Researcher: A loop glutamate, flanked by an aspartate and a histidine, marks this site on the Vibrio chaperone SicP. The target is: MNHELLLNRLGEKLGLPLVFDQSNQCMLLLDEHLMVSIAPNDQDWMLRCMLTTVEPEIEGKTFKRALQLNHALNELGIGHIFYEESTRALIYQVRIHSPQNGDEIFEQLTEVVSQYEQLYTDFHQNNLSNEHVTSLGGVHYAD

The starting antibody Fv is: VH: EVQLVESGGGLVQPGGSLRLSCAASGFTLDDYRMDWVRQAPGKGLEWVADVSPSDGFPIYNQRFKGRFTLSVDRSKNTLYLQMNSLRAEDTAVYYCARGGSPEKRKRYWGQGTLVTVSS VL: DIQMTQSPSSLSASVGDRVTITCKASQDVARLLAWYQQKPGKAPKLLIYSSSRLATGVPSRFSGSGSGTDFTLTISSLQPEDFATYYCQQRLAMPRTFGQGTKVEIK

Here is the predicted structure of the unmutated complex.
Amino acid sequence: MNHELLLNRLGEKLGLPLVFDQSNQCMLLLDEHLMVSIAPNDQDWMLRCMLTTVEPEIEGKTFKRALQLNHALNELGIGHIFYEESTRALIYQVRIHSPQNGDEIFEQLTEVVSQYEQLYTDFHQNNLSNEHVTSLGGVHYAD
Amino acid sequence: EVQLVESGGGLVQPGGSLRLSCAASGFTLDDYRMDWVRQAPGKGLEWVADVSPSDGFPIYNQRFKGRFTLSVDRSKNTLYLQMNSLRAEDTAVYYCARGGSPEKRKRYWGQGTLVTVSS
Amino acid sequence: DIQMTQSPSSLSASVGDRVTITCKASQDVARLLAWYQQKPGKAPKLLIYSSSRLATGVPSRFSGSGSGTDFTLTISSLQPEDFATYYCQQRLAMPRTFGQGTKVEIK
Repeated sequence: MNHELLLNRLGEKLGLPLVFDQSNQCMLLLDEHLMVSIAPNDQDWMLRCMLTTVEPEIEGKTFKRALQLNHALNELGIGHIFYEESTRALIYQVRIHSPQNGDEIFEQLTEVVSQYEQLYTDFHQNNLSNEHVTSLGGVHYAD
Repeated sequence: EVQLVESGGGLVQPGGSLRLSCAASGFTLDDYRMDWVRQAPGKGLEWVADVSPSDGFPIYNQRFKGRFTLSVDRSKNTLYLQMNSLRAEDTAVYYCARGGSPEKRKRYWGQGTLVTVSS
Repeated sequence: DIQMTQSPSSLSASVGDRVTITCKASQDVARLLAWYQQKPGKAPKLLIYSSSRLATGVPSRFSGSGSGTDFTLTISSLQPEDFATYYCQQRLAMPRTFGQGTKVEIK
């Protein structure tokens, strides 16, 4: 499969001229805050979504929350969160297996973005602050 | 205080050209995405174009392709919309708006400038 | 382009009423959907972003829901200042299309 052709088809759906850069990845900034990296990996695409940087003051709570969310993500089979030490970032990663055409990749992207937005909100709204712990219900991962 | 002031609207003949200005104060244009949105009298909103002045890459609504062009004057902290080959259906109030807030909790809009395309 | 269709195009309501406006996208837009309020002669004002999140300074009587293609704006108890036109806008794909608007008028 031609990864550049698939990326071009995705770009047509998004109304954006998408290309892979010198590091073999394409960076998307959706709705001005949702950062998604697309990189081919053999026959698959890896989507990496920037959730948050880990603040030292709440590091333990942040990692505990990430582990809790990973348990739910694993039960649903919809990706995982990992920590990148060099940037101190939590990353939500999803593998798209052997994408075949633009409609398929667009459909899978919208599912990933919907999940990503909910995870992003969990780390940015108040689930990690002692001051905000009592104000939220759980995050729903099967929209 | 963040402010956006549109200007340059007015009466123009069909086939004519007009350049709209959006003067920004209280922030640097290079740091934020900027939109143009228009509204015909008594009608709904229509997105026109989006640009980040820092990378200069504009994205246009395809229905205006080739007729409308964005540009930025960094020294004046001003965004321009050049409109060519104007038609009666381009009659609208044109708003500029700031996007790209870190928290996405507030957008800033100008007051709008009226463009009338009429013989 | 992704078409956004609002229902109803207009409605009449009394102060205190619960008002519901729907917005349907022609393609999946995830949760990247905003709602705006516009009063005559004024620029639009952001009410809701990311489908369900209140913008700064927006009263809690406003709420949004939905994901994918079907979205709802609800005003739980209509106030005199809420008589306006409301627009949805998808923010996944370019062009960032708006719905045609829903005018909320006093009964």

Modeller: Every structure and binding effect here is computed, with no experiment behind it. Binder residues take H: or L: for the heavy or light chain, target residues have no prefix, and numbering is sequential along each chain. That glutamate, E32, starts out in salt bridges with H:K104, L:R91 and L:R96.

Researcher: Would one expect H:R33H+H:G100L+H:S101D+L:M94S to weaken binding?

Modeller: Yes, much weaker binding is predicted. In the working design, H:R33 and the H:G100 backbone meet E32, L:M94 lies against G15 and L16, and H:S101 has no regular partner. The candidate has no reliable pose, perhaps because it adds bulk and negative charge near E32.

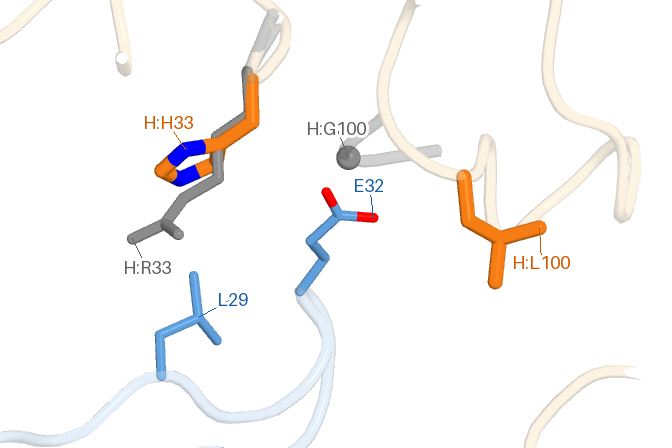
H:R33H and H:G100L overlaid near L29 and E32, with old side chains gray, new ones orange and target residues blue. Each close-up shows one of several predicted models, with close polar atoms joined by dashes; the text follows the consensus of the predictions, so the two can differ.

Researcher: If we swap in H:T28N+H:G100I+H:R105P+L:A93S, does the hold change?

Modeller: Yes, the predicted hold is far weaker, with no dependable pose. H:G100 bonded to E32 and L:A93 touched L14; the others lacked steady contacts. Isoleucine and proline may distort CDR-H3.

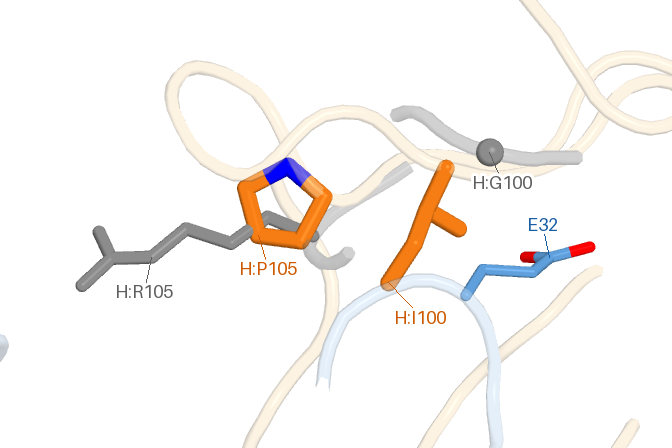
H:G100I and H:R105P overlaid near E32.

Researcher: Tighter or looser after H:R33F+H:K104L?

Modeller: Much looser, as modelled, and the pose is uncertain. H:R33 rested on E32, and H:K104 paired with D31 and E32. Removing both positive charges plausibly hurts beside these acids.

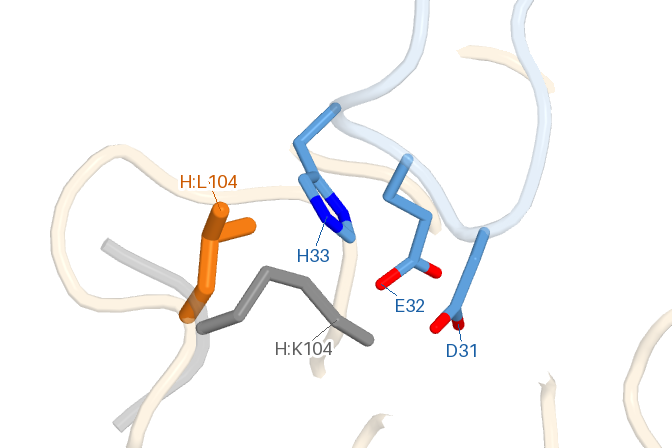
H:K104L overlaid near D31, E32 and H33.

Researcher: Explain what H:D30S+L:M94Y does to binding.

Modeller: It greatly impairs predicted binding. H:D30 had no steady contact, and L:M94 bonded to L14 backbone to backbone, which tyrosine could also do. No trustworthy pose emerges, and the contacts don't say why.

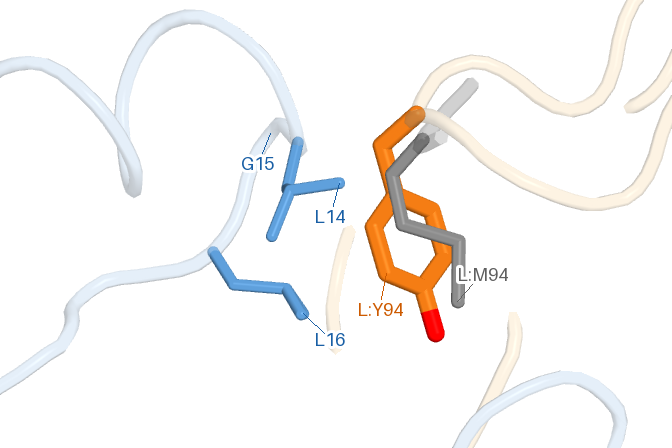
L:M94Y overlaid near L14, G15 and L16.

Researcher: Should H:F57D+H:G99F+H:K104L+L:L92H bind less well?

Modeller: Yes, far less well in the prediction, with no settled pose. H:F57 had no regular partner and H:G99 only grazed E32. But the lysine's salt bridges go, and polar histidine may suit L14, L30 and F106 less than L:L92 did.

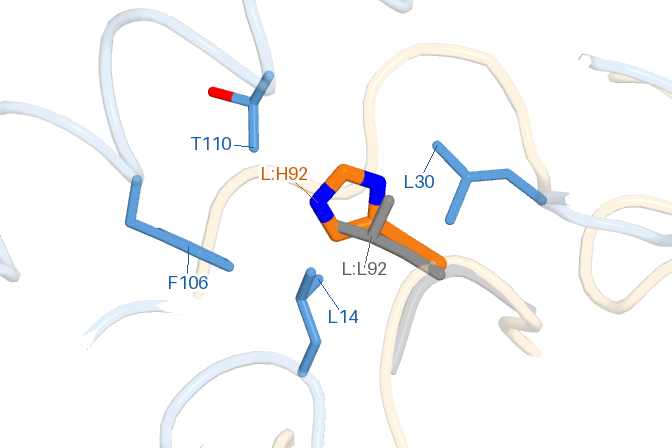
L:L92H overlaid near L14, L30, F106 and T110.

Researcher: With H:R33F+L:M94Y, does the binder hold on differently?

Modeller: Yes, it is predicted to lose much of its hold. Rings replace flexible side chains against E32 and against G15 and L16. Without a reliable pose, neither can be singled out.

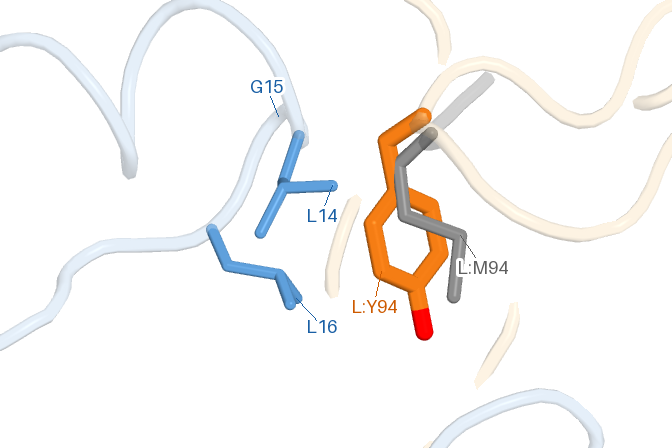
L:M94Y overlaid beside L14, G15 and L16.

Researcher: Tighter or looser with H:G99S+L:S50L?

Modeller: Far looser, by computation, and the pose is unresolved. H:G99 brushed E32, and L:S50 sat against E117, where a larger, greasy leucine might crowd the carboxylate.

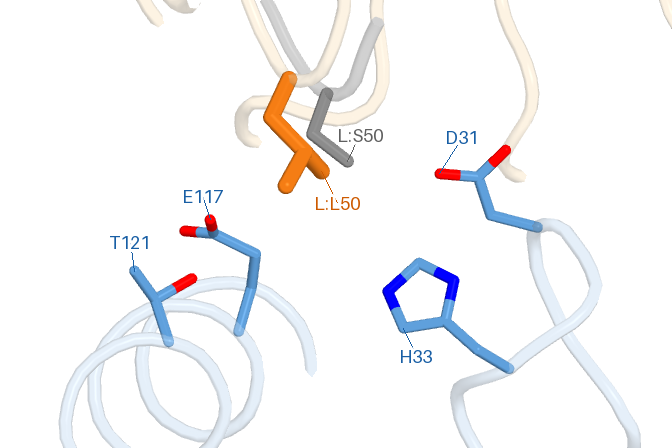
L:S50L with D31, H33, E117 and T121.

Researcher: What does L:R31K+L:R91S do?

Modeller: It sharply impairs modelled binding, leaving no credible pose. L:R31 paired with E117, and L:R91 with D31 and E32. Lysine keeps its charge but serine cannot, so I suspect the second mutation, though neither is isolated.

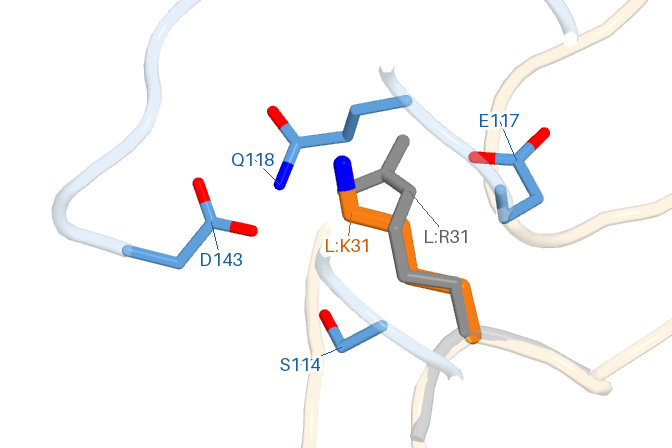
L:R31K overlaid near S114, E117, Q118 and D143.

Researcher: Would one anticipate weaker binding from H:G100P+L:L92F?

Modeller: Yes, much weaker binding is anticipated, with no firm pose. Proline lacks the backbone NH that H:G100 may offer E32, and phenylalanine could overfill the leucine's space among L14, L30 and F106.

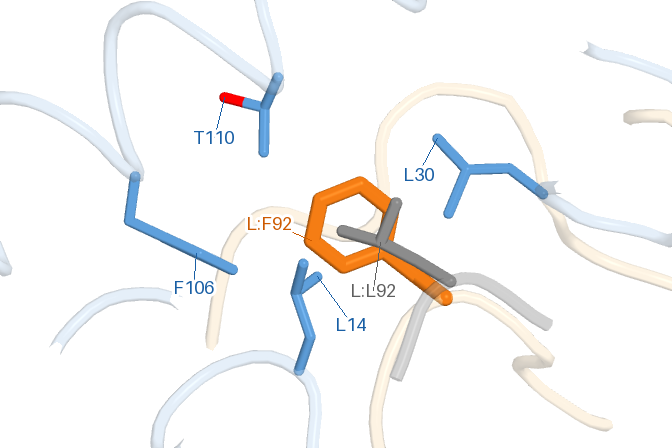
L:L92F overlaid near L14, L30, F106 and T110.

Researcher: Does swapping in H:G56D+L:M94Y alter the hold?

Modeller: Yes, it is predicted to hold on better, and becomes the working design. L:Y94 keeps methionine's backbone bond to L14 and its packing on G15 and L16, while position H:56 has no steady contact before or after. Elsewhere, H:P102 meets Y120, H:G100 loses its bond to E32, and H:D50 is no longer close to that acid, possibly easing repulsion. Tyrosine evidently can fit, so its earlier setbacks may reflect the accompanying mutations.

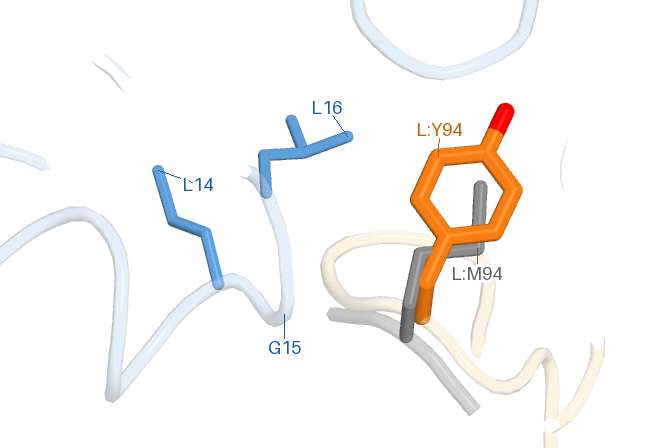
L:M94Y with L14, G15 and L16.

Researcher: Tighter or looser after H:G100T+L:R53N?

Modeller: Tighter, as predicted, and both carry forward. Glycine now only skimmed E32, whereas H:T100 bonds to it through the backbone. L:R53 leaned on T121; L:N53 hydrogen-bonds to E117 and T121, and L:Y49 gains a bond to Q125. Compact polar residues seem to suit both spots, though the credit cannot be divided.

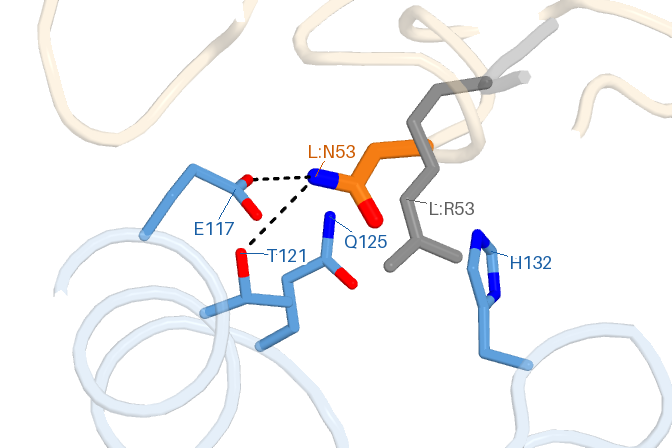
L:R53N with E117, T121, Q125 and H132.

Researcher: Explain the effect of H:D30S+H:K104L.

Modeller: It severely impairs computed binding, and the pose becomes uncertain. Neither residue steadily touches the target in the current working design, so contacts offer no explanation.

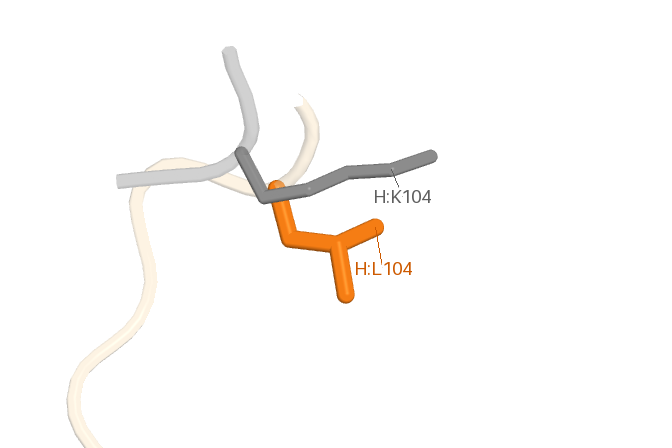
H:K104L overlaid, with no target residue close enough to draw.

Researcher: Would H:R33F+H:R105G be expected to bind less well?

Modeller: Yes, far less well, with no convincing predicted pose. H:R33 lay against E32, while H:R105 now formed a salt bridge with D31 and a hydrogen bond with H33. Losing both arginines may leave the acidic loop poorly matched.

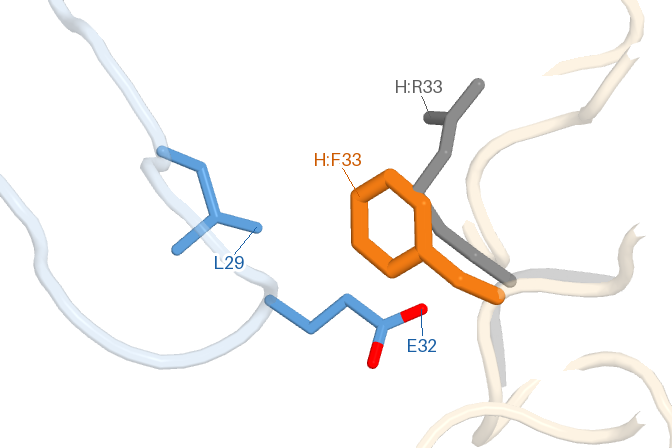
H:R33F overlaid near L29 and E32.

Researcher: If we substitute L:A30Q+L:R31S, is the grip any different?

Modeller: Yes, the modelled grip is much weaker, and no pose is dependable. L:A30 nestled against T110, V113 and S114, where glutamine may be too large. Serine gives up the E117 salt bridge and probably the reach to Q118.

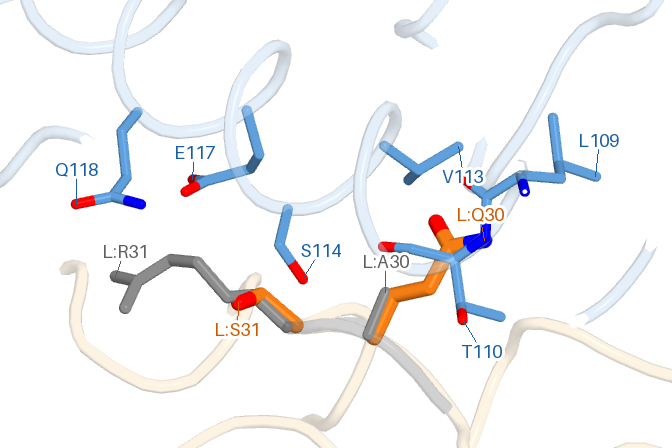
L:R31S and L:A30Q overlaid near T110, V113, S114, E117 and Q118.

Researcher: Tighter or looser with H:S52L+H:K104L+H:R105G+L:R96K?

Modeller: Tighter, by prediction, making this the working design. H:L104 packs against H33 and Y120, where lysine had no steady partner. H:G105 surrenders the arginine's bonds to D31 and H33, but H:S101 gains hydrogen bonds to E32. L:K96 drops a faint touch on D31, and position H:52 still lacks steady contact. H:K104L and H:R105G each fared badly in other combinations; together, glycine's flexibility may let leucine reach those rings.

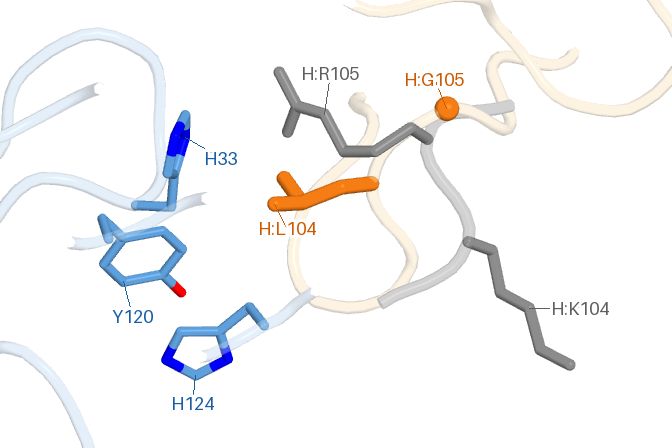
H:K104L and H:R105G overlaid near H33, Y120 and H124.

Researcher: What does L:D28L+L:R31Q do to binding?

Modeller: It leaves predicted binding about unchanged, so the working design stays. L:L28 trades a hydrogen bond to T110 for packing on E107, still touching T110. L:Q31 replaces the E117 salt bridge with hydrogen bonds to S114 and Q118. Contacts of H:S101 with H33 and L:A30 with S114 disappear, so gains and losses seem to cancel.

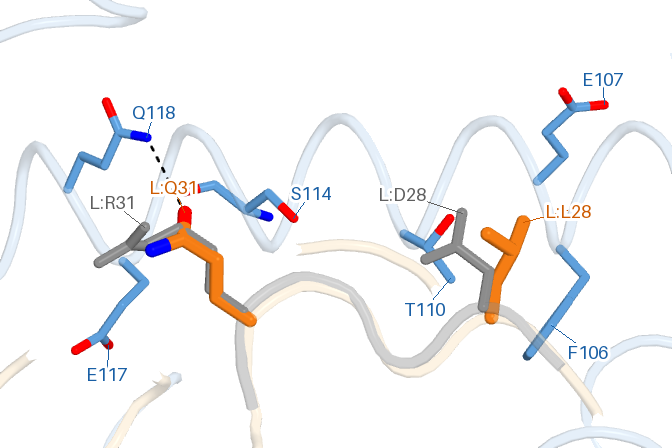
L:R31Q and L:D28L with F106, E107, T110, S114, E117 and Q118.

Researcher: Which design is best overall?

Modeller: The one carrying H:S52L+H:G56D+H:G100T+H:K104L+H:R105G+L:R53N+L:M94Y+L:R96K. It has a confidently modelled interface and is predicted to bind far better than the start: VH: EVQLVESGGGLVQPGGSLRLSCAASGFTLDDYRMDWVRQAPGKGLEWVADVLPSDDFPIYNQRFKGRFTLSVDRSKNTLYLQMNSLRAEDTAVYYCARGTSPELGKRYWGQGTLVTVSS VL: DIQMTQSPSSLSASVGDRVTITCKASQDVARLLAWYQQKPGKAPKLLIYSSSNLATGVPSRFSGSGSGTDFTLTISSLQPEDFATYYCQQRLAYPKTFGQGTKVEIK

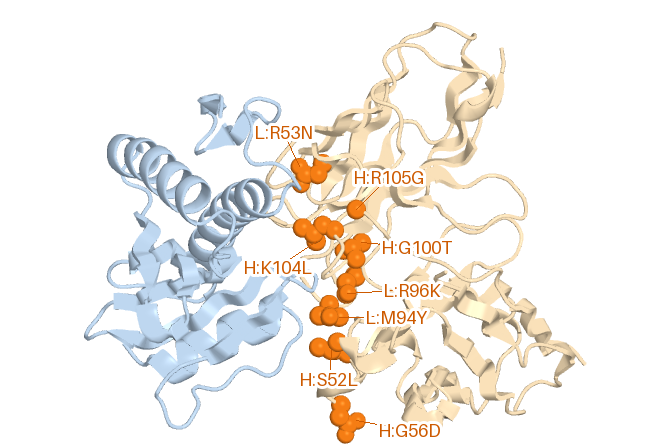
The final complex, target pale blue and binder pale orange, with side chains that differ from the start as orange spheres.

Researcher: So what does this target want?

Modeller: The predictions favor surrounding the D31 and E32 loop with positive charge and hydrogen bonds, from H:R33, H:R107, L:R91, H:T100 and H:S101. They favor hydrophobic packing from L:L92 on L14, L30 and F106, from L:L32 on L34 and V113, and, given the right loop context, from H:L104 on H33 and Y120. L:Y94 covers G15 and L16 while its backbone bonds to L14.

Along the helix, they favor small residues at L:A30 and L:S50, a compact polar one at L:N53, and a long polar one at L:31, whose salt bridge appears replaceable. They disfavor candidates that replace H:R33, L:R91 or L:L92, enlarge L:A30 or L:S50, or put leucine, isoleucine or proline at H:100. Those mutations always came with others, so each warning is tentative.